The starting design was a 94-residue minibinder that sat against a bacterial winged helix-turn-helix domain-containing protein, mainly through its own second and fifth helices. All structures and outcomes here were computed, and none was checked by experiment.

Target: MRYSEFKNLIEEDLRANPAGKTWKELKASLSLPYSQPCAEWIAQLELDIGLERKEKKGNALIWKLSRA

Starting design: GKSVADQLEEVLVEALKDPKKAKRFVKSSKKTTKEEGNKDLAEAINILEKIVNKNEGKNPKKAAKKAKKALKKKAGKDVLKWLLDGLLFLVFKQ

The two are predicted to dock like this:
């Protein structure tokens, strides 16, 4: 998929889930075809939608929007 | 239309024109792959790394053709698609 489509899917899902989601949870709920996220996409999401990945659930980083 | 492998070759031509950008993509992809423990992607990224390093300062078209050939032999369709989509963003912001 293109980055803009990916961004819109992630932003919408994280807005609906302000506590955040792991990559595995996002992949499952959005039916994403990627076993891992592209690092360049993560960096751009931090700029474009305020993505933060600081907290952990077990060993997995939680994806959430700043000021969600 | 064009196959995923053919599209990957085309975008690799552009990525390999800027070796610093190509090396950054390899480095960031290796970090993420280590975090996720993804063996199939790790193998594909290692192939790309070798092509980038061996062909720095050389003909990007020849290097991209070598990369496509090596990646097509070793990587499944989902891995090729991951590389294509990531490189399209790296090169064209798509």
């Amino acid at each position: 998929m293109r980055y803009s489509e990916f961004k819109n899917l992630i932003e919408e899902d994280l807005r609906a889930n302000p506590a955040g989601k792991t990559w595995k949870e996002l992949k499952a709920s959005l039916s994403l075809p990627y076993s891992q996220p592209c690092a360049e996409w993560i960096a751009q999401l931090e700029l474009d939608i305020g993505l933060e990945r600081k907290e952990k659930k077990g060993n997995a980083l939680i994806w959430k929007l700043s000021r969600a | 239309g064009k196959s995923v492998a053919d599209q990957l070759e085309e975008v690799l031509v552009e990525a390999l024109k800027d070796p610093k950008k190509a090396k950054r993509f390899v480095k960031s992809s290796k970090k993420t792959t280590k975090e996720e423990g993804n063996k199939d992607l790790a193998e594909a990224i290692n192939i790309l790394e070798k092509i980038v390093n061996k062909n720095e300062g050389k003909n990007p078209k020849k290097a991209a053709k070598k990369a496509k050939k090596a990646l097509k032999k070793k990587a499944g369709k989902d891995v090729l698609k991951w590389l294509l989509d990531g490189l399209l963003f790296l090169v064209f912001k798509q």

The binder's Thr32, Thr33, Glu36, Leu41 and Trp82 gathered around Gln36, in a target loop running from Pro33 to Cys38. Nearby, binder Asp85 reached target Met1 and Tyr34, while binder Phe89 lay against the target helix bearing Glu40, Trp41 and Gln44. Each mutant carried swaps in the binder and was compared with the incumbent, the best design up to that point.

The first mutant, F25I/L41E, changed Phe25, which grazed target Cys38 and Glu40, and Leu41, which rested on target Gln36. Predicted binding dropped sharply. No reliable pose emerged; a new charge beside the loop may have been unwelcome, but neither swap was isolated.

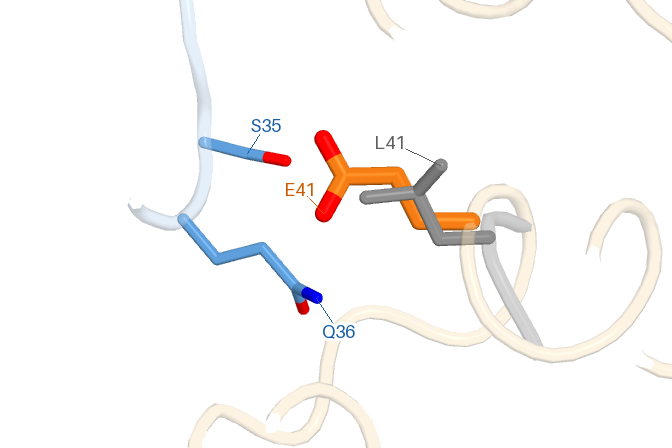
L41E laid onto the earlier pose, with the old side chain gray, the new one orange, and target Ser35 and Gln36 blue. Each close-up shows one of several predicted models, with close polar atoms joined by dashes; only those that persist from model to model count as bonds in the text.

D85M replaced the helix 5 aspartate that hydrogen-bonded to the target's Met1 backbone and Tyr34 and leaned on its Trp41. Computed affinity turned out far lower. The binder could not be placed with confidence, perhaps because a long nonpolar chain suited this partly polar site poorly.

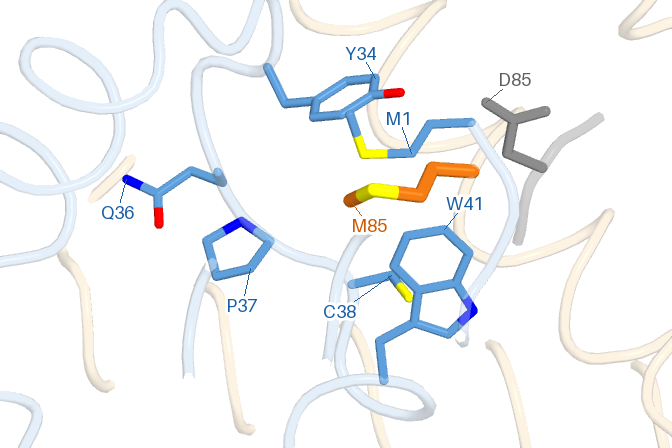
D85M with target Met1, Tyr34 and Trp41.

N38T/D85A changed the same aspartate along with Asn38, a binder loop residue hydrogen-bonded to target Ser35. The model suggested that the pair left affinity lower than before. The pose was uncertain, though alanine could not have kept the aspartate's side-chain hydrogen bonds.

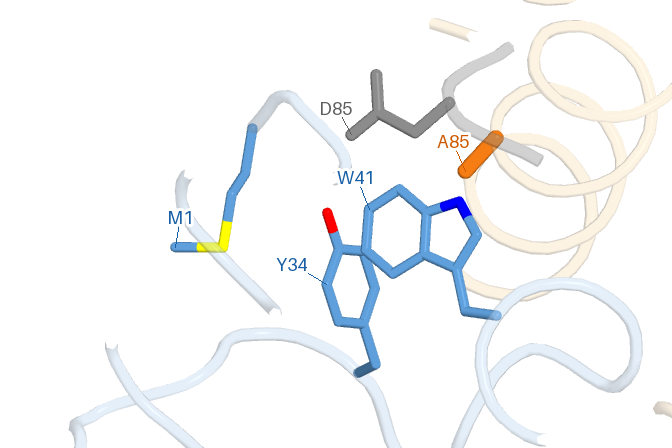
D85A with target Met1, Tyr34 and Trp41.

T33H put a ring in place of the helix 2 threonine that hydrogen-bonded to target Gln36. It seemed to hurt predicted binding badly. There was no dependable pose, and histidine may have been unable to make that bond in the same space.

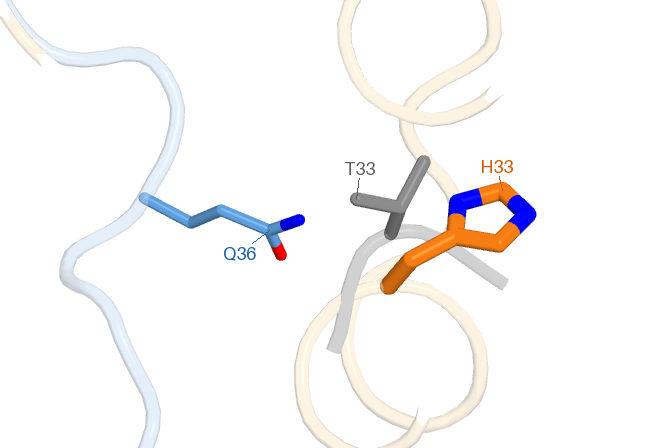
T33H beside target Gln36.

T33V kept that threonine's shape beside target Gln36 but exchanged its hydroxyl for a methyl. Modelled binding fell steeply, again without a trustworthy pose. Since valine is nearly the same size, the hydroxyl was probably what mattered.

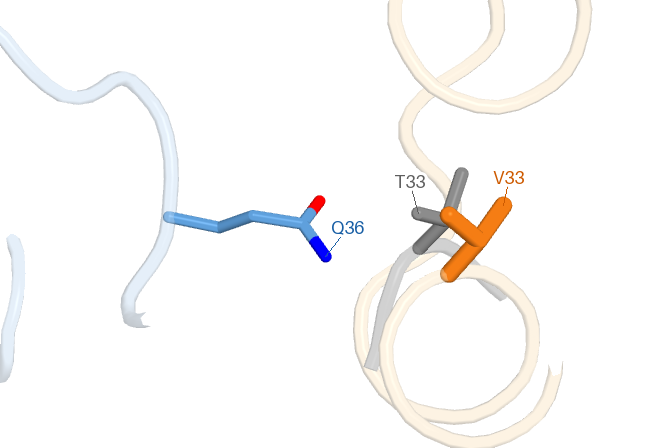
T33V beside target Gln36.

N38T/W82Y altered Asn38, the partner of target Ser35, and Trp82, which lay against target Tyr34, Gln36 and Cys38 and bonded to the Gln36 backbone. Predicted affinity came out far higher, and this mutant became the incumbent. Thr38 hydrogen-bonded to target Gln36, and Tyr82 settled against target Gln36, Pro37 and Cys38. Binder Ser29 also gained a backbone bond to that glutamine. A smaller ring and added polar partners may have seated the loop better, though the two swaps' contributions could not be separated.

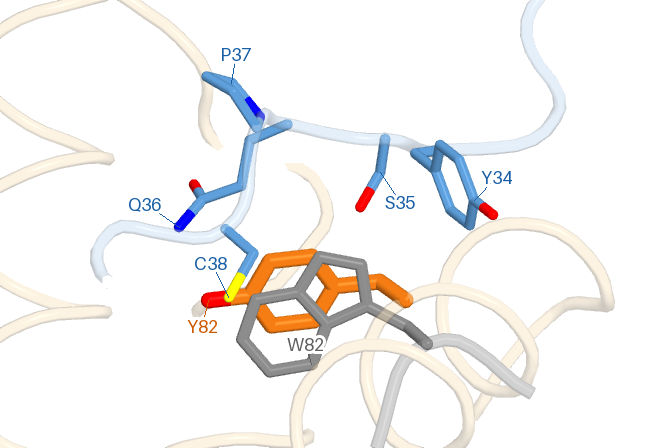
W82Y along the target loop from Tyr34 to Cys38.

On that background, F25W/D85A enlarged Phe25, which brushed target Cys38, and shortened Asp85, still bonded to target Met1 and Tyr34. The model put affinity far below the incumbent's and gave no convincing pose. Crowding by tryptophan may have compounded the loss of the carboxylate.

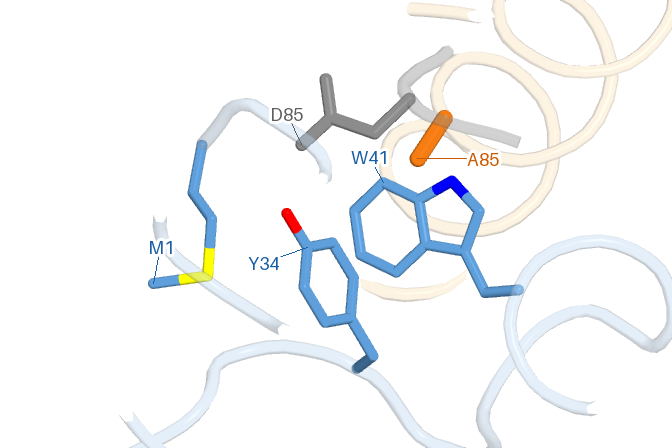
D85A near target Met1, Tyr34 and Trp41.

D85A alone trimmed the aspartate facing those target residues. It appeared to harm predicted binding. Ala85 still touched target Tyr34 and Trp41 but made no hydrogen bonds, a likely cause of the decline. The milder loss implied that F25W had done damage of its own.

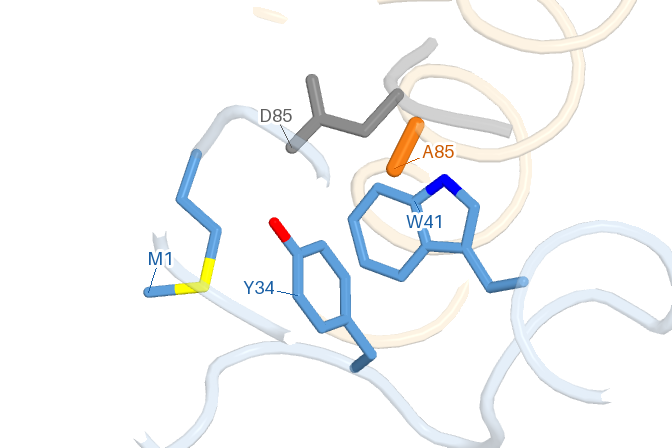
D85A facing target Met1, Tyr34 and Trp41.

T33I placed a larger, nonpolar side chain where Thr33 bonded to target Gln36. Computed binding dropped. Ile33 only skimmed the glutamine, which again pointed to a need for the hydroxyl.

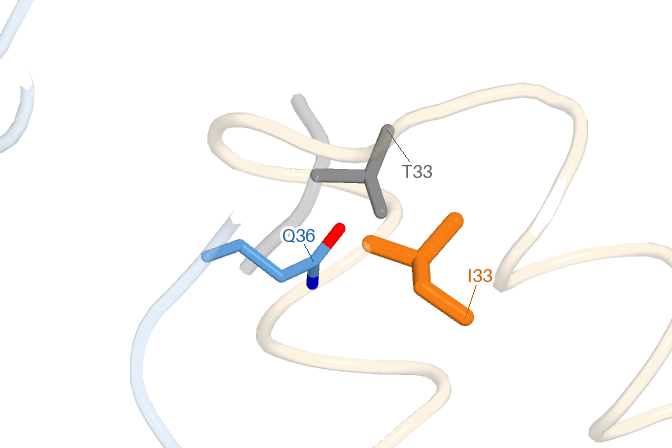
T33I beside target Gln36.

F25M/T32M replaced Phe25, at the edge of target Cys38, and Thr32, which rested on target Gln36 and Pro37. Modelled affinity turned out lower. Met25 made little contact, while Met32 lay against target Gln36 and Ala39. Binder Ser29 and Thr33 lost their bonds to that glutamine, suggesting a disturbed fit around the loop.

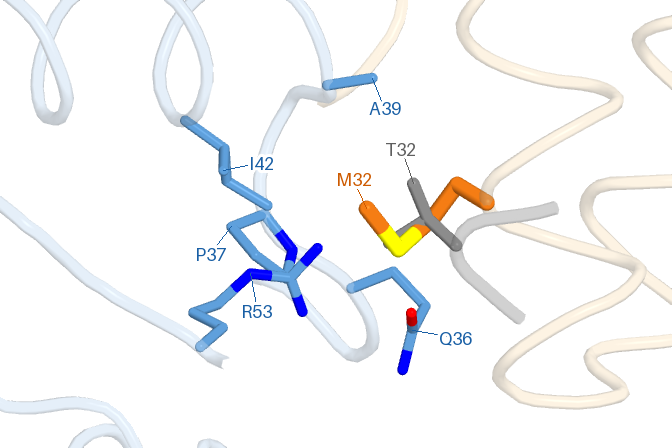
T32M with target Gln36, Pro37 and Ala39.

G86F added a large ring to helix 5 where glycine had just reached target Cys38. The model indicated much weaker affinity. No pose was reliable; there was probably too little room for the ring.

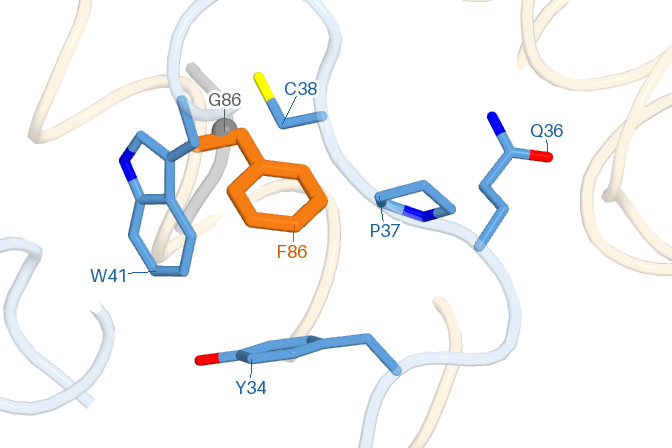
G86F with target Tyr34, Cys38 and Trp41.

F25M/L90F changed Phe25, lightly touching target Cys38, and Leu90, which lay against target Glu40. The pair seemed to weaken predicted binding. Phe90 kept that contact and Met25 grazed the same glutamate, while binder Glu36 came away from target Trp23 and Trp63. Both mutants containing F25M had lost ground, but neither isolated it.

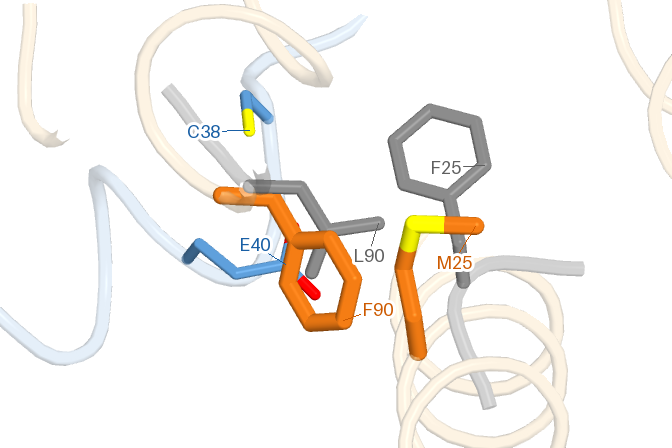
L90F and F25M with target Cys38 and Glu40.

E36A removed a glutamate that formed a salt bridge with the target's Arg53, hydrogen-bonded to its Trp63 and lay against its Trp23 and Pro37. Predicted binding fell a long way. Ala36 merely brushed target Ser35 and Gln36, presumably lacking both the reach and the charge for the former partners.

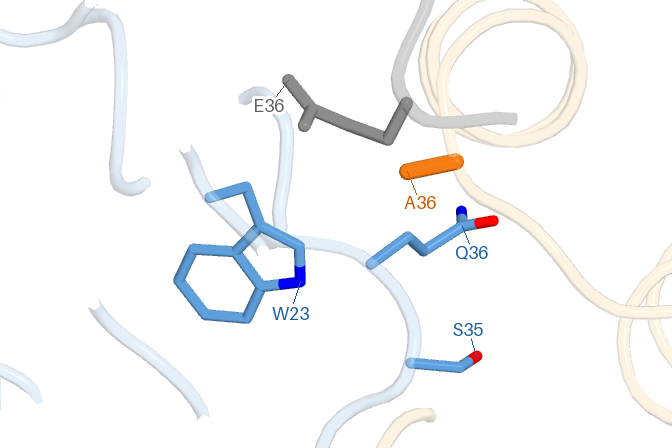
E36A, with the old binder laid onto the new pose, near target Trp23, Ser35 and Gln36.

L41A shortened the helix 3 leucine resting on target Gln36. Computed affinity turned out higher, and the swap joined N38T/W82Y in the incumbent. Ala41 scarcely touched target Ser35 and Gln36. Binder Tyr82 gained a hydrogen bond to that glutamine as binder Thr38 lost one, and binder Ser28 bonded to target Glu40. Less bulk may have let the loop settle more comfortably.

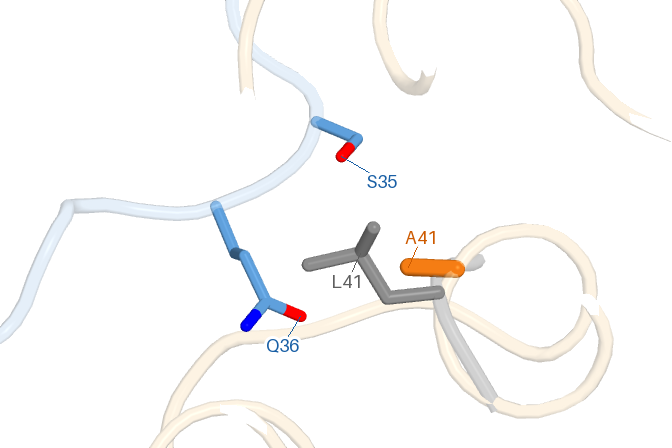
L41A beside target Ser35 and Gln36.

S28L/D85H exchanged Ser28, bonded to target Glu40, and Asp85, bonded to target Met1 and Tyr34. The model left affinity about where it was, and the incumbent stayed. Leu28 lay against target Ala39, and His85 against target Tyr34, Cys38 and Trp41. New contacts from either swap may have offset the missing hydrogen bonds.

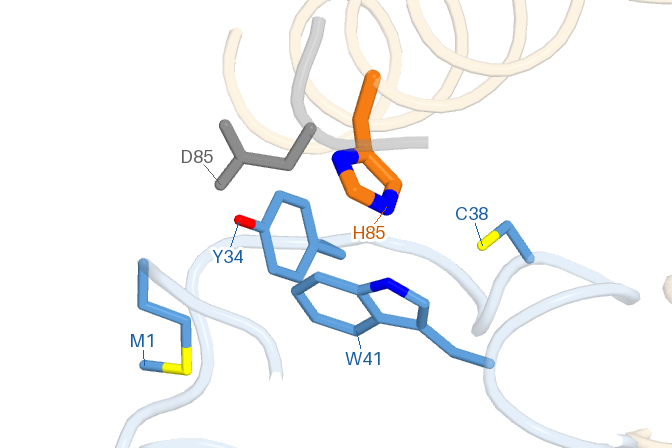
D85H with target Met1, Tyr34, Cys38 and Trp41.

S29H enlarged a helix 2 serine whose backbone bonded to target Gln36. It seemed to hurt modelled binding. His29 kept that bond and added others to the target's Ala39 backbone and Glu40, while binder Ser28 lost its own bond to that glutamate. The contacts did not readily explain the decline, though the ring may have been awkward to accommodate.

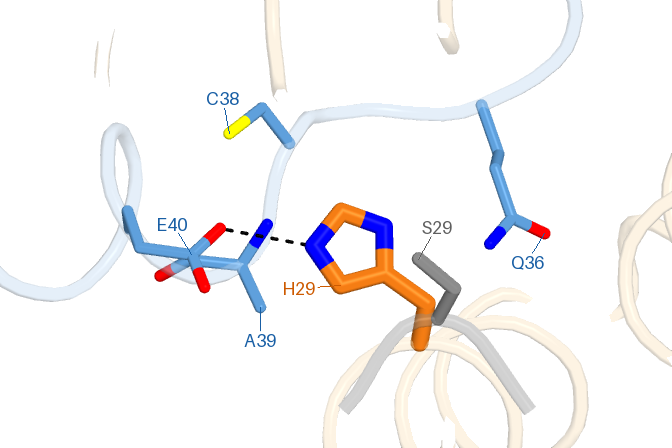
S29H with target Gln36, Cys38, Ala39 and Glu40.

D85P put proline at the helix 5 position that bonded to target Met1 and Tyr34. Predicted binding dropped heavily. Pro85 retained only a contact with target Tyr34. Proline lacks a backbone amide hydrogen, so it probably strained the helix besides removing the polar contacts.

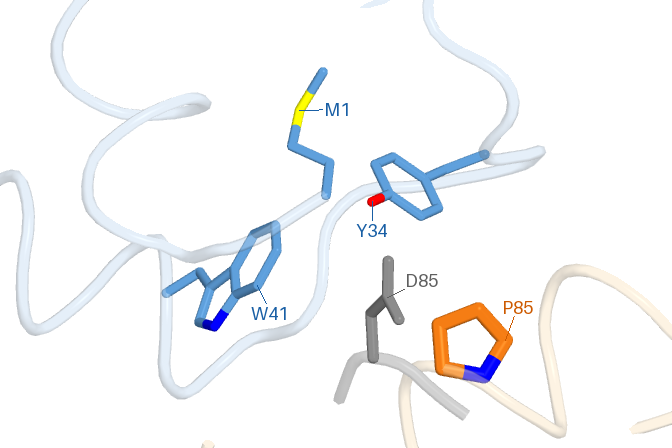
D85P with target Met1, Tyr34 and Trp41.

S29N introduced an amide side chain at the serine whose backbone held target Gln36. Modelled affinity came out higher, making this mutant the incumbent. Asn29 kept the backbone bond and also bonded to the target's Ala39 backbone and Glu40, while binder Phe25 came to rest on that glutamate. Histidine had found the same hydrogen-bond partners, so asparagine's advantage may have been its smaller size or its geometry.

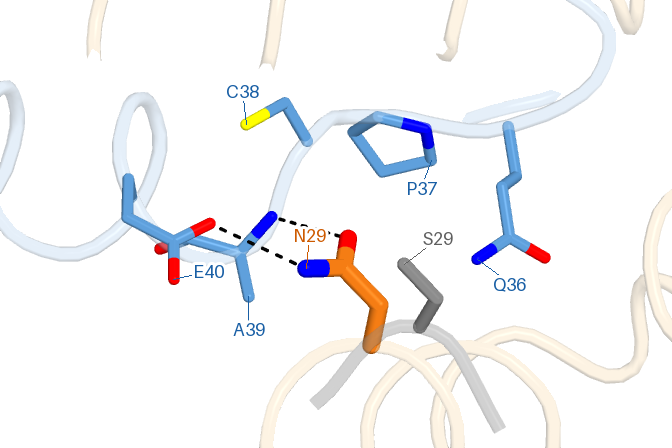
S29N with target Gln36, Ala39 and Glu40.

F25G removed the ring now lying against target Glu40. The model suggested far lower affinity and could not place the binder securely. Given its modest contact with the target, the phenylalanine may also have supported the binder's own fold.

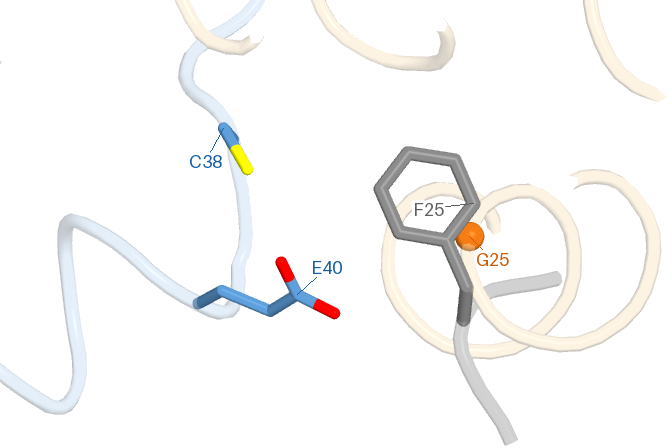
F25G with target Cys38 and Glu40.

The best design overall was S29N/N38T/L41A/W82Y. It had a confidently modelled interface and was predicted to bind far better than the start.

Final design: GKSVADQLEEVLVEALKDPKKAKRFVKSNKKTTKEEGTKDAAEAINILEKIVNKNEGKNPKKAAKKAKKALKKKAGKDVLKYLLDGLLFLVFKQ

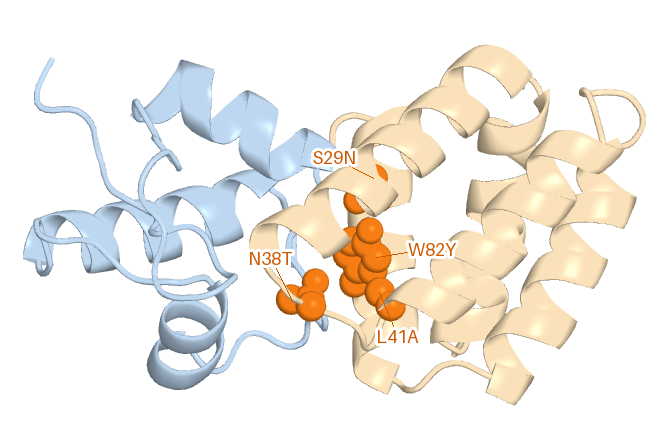
The final complex, with the target pale blue, the binder pale orange and the side chains that differ from the start as orange spheres.

The predictions favored a binder that surrounded target Gln36 with hydrogen-bonding groups without crowding it. The binder's Thr33, Thr38, Tyr82 and Asn29 backbone supplied those groups, with a small Ala41 alongside, although Thr38 and Tyr82 showed their benefit only as a pair. Around that center, the model preferred a compact amide at binder position 29 for target Ala39 and Glu40, and a long acidic side chain at 36 for target Arg53 and Trp63. Aspartate at binder position 85 suited target Met1 and Tyr34, matched only by histidine in company with S28L. Binder Asp78, Lys81 and Phe89 extended the interface but were never varied.

The predictions also favored keeping the binder's Phe25 and Gly86. They went against nonpolar residues at binder position 33, histidine at 29 or 33, alanine at 36, a bulky ring at 86, and alanine, methionine or proline at 85.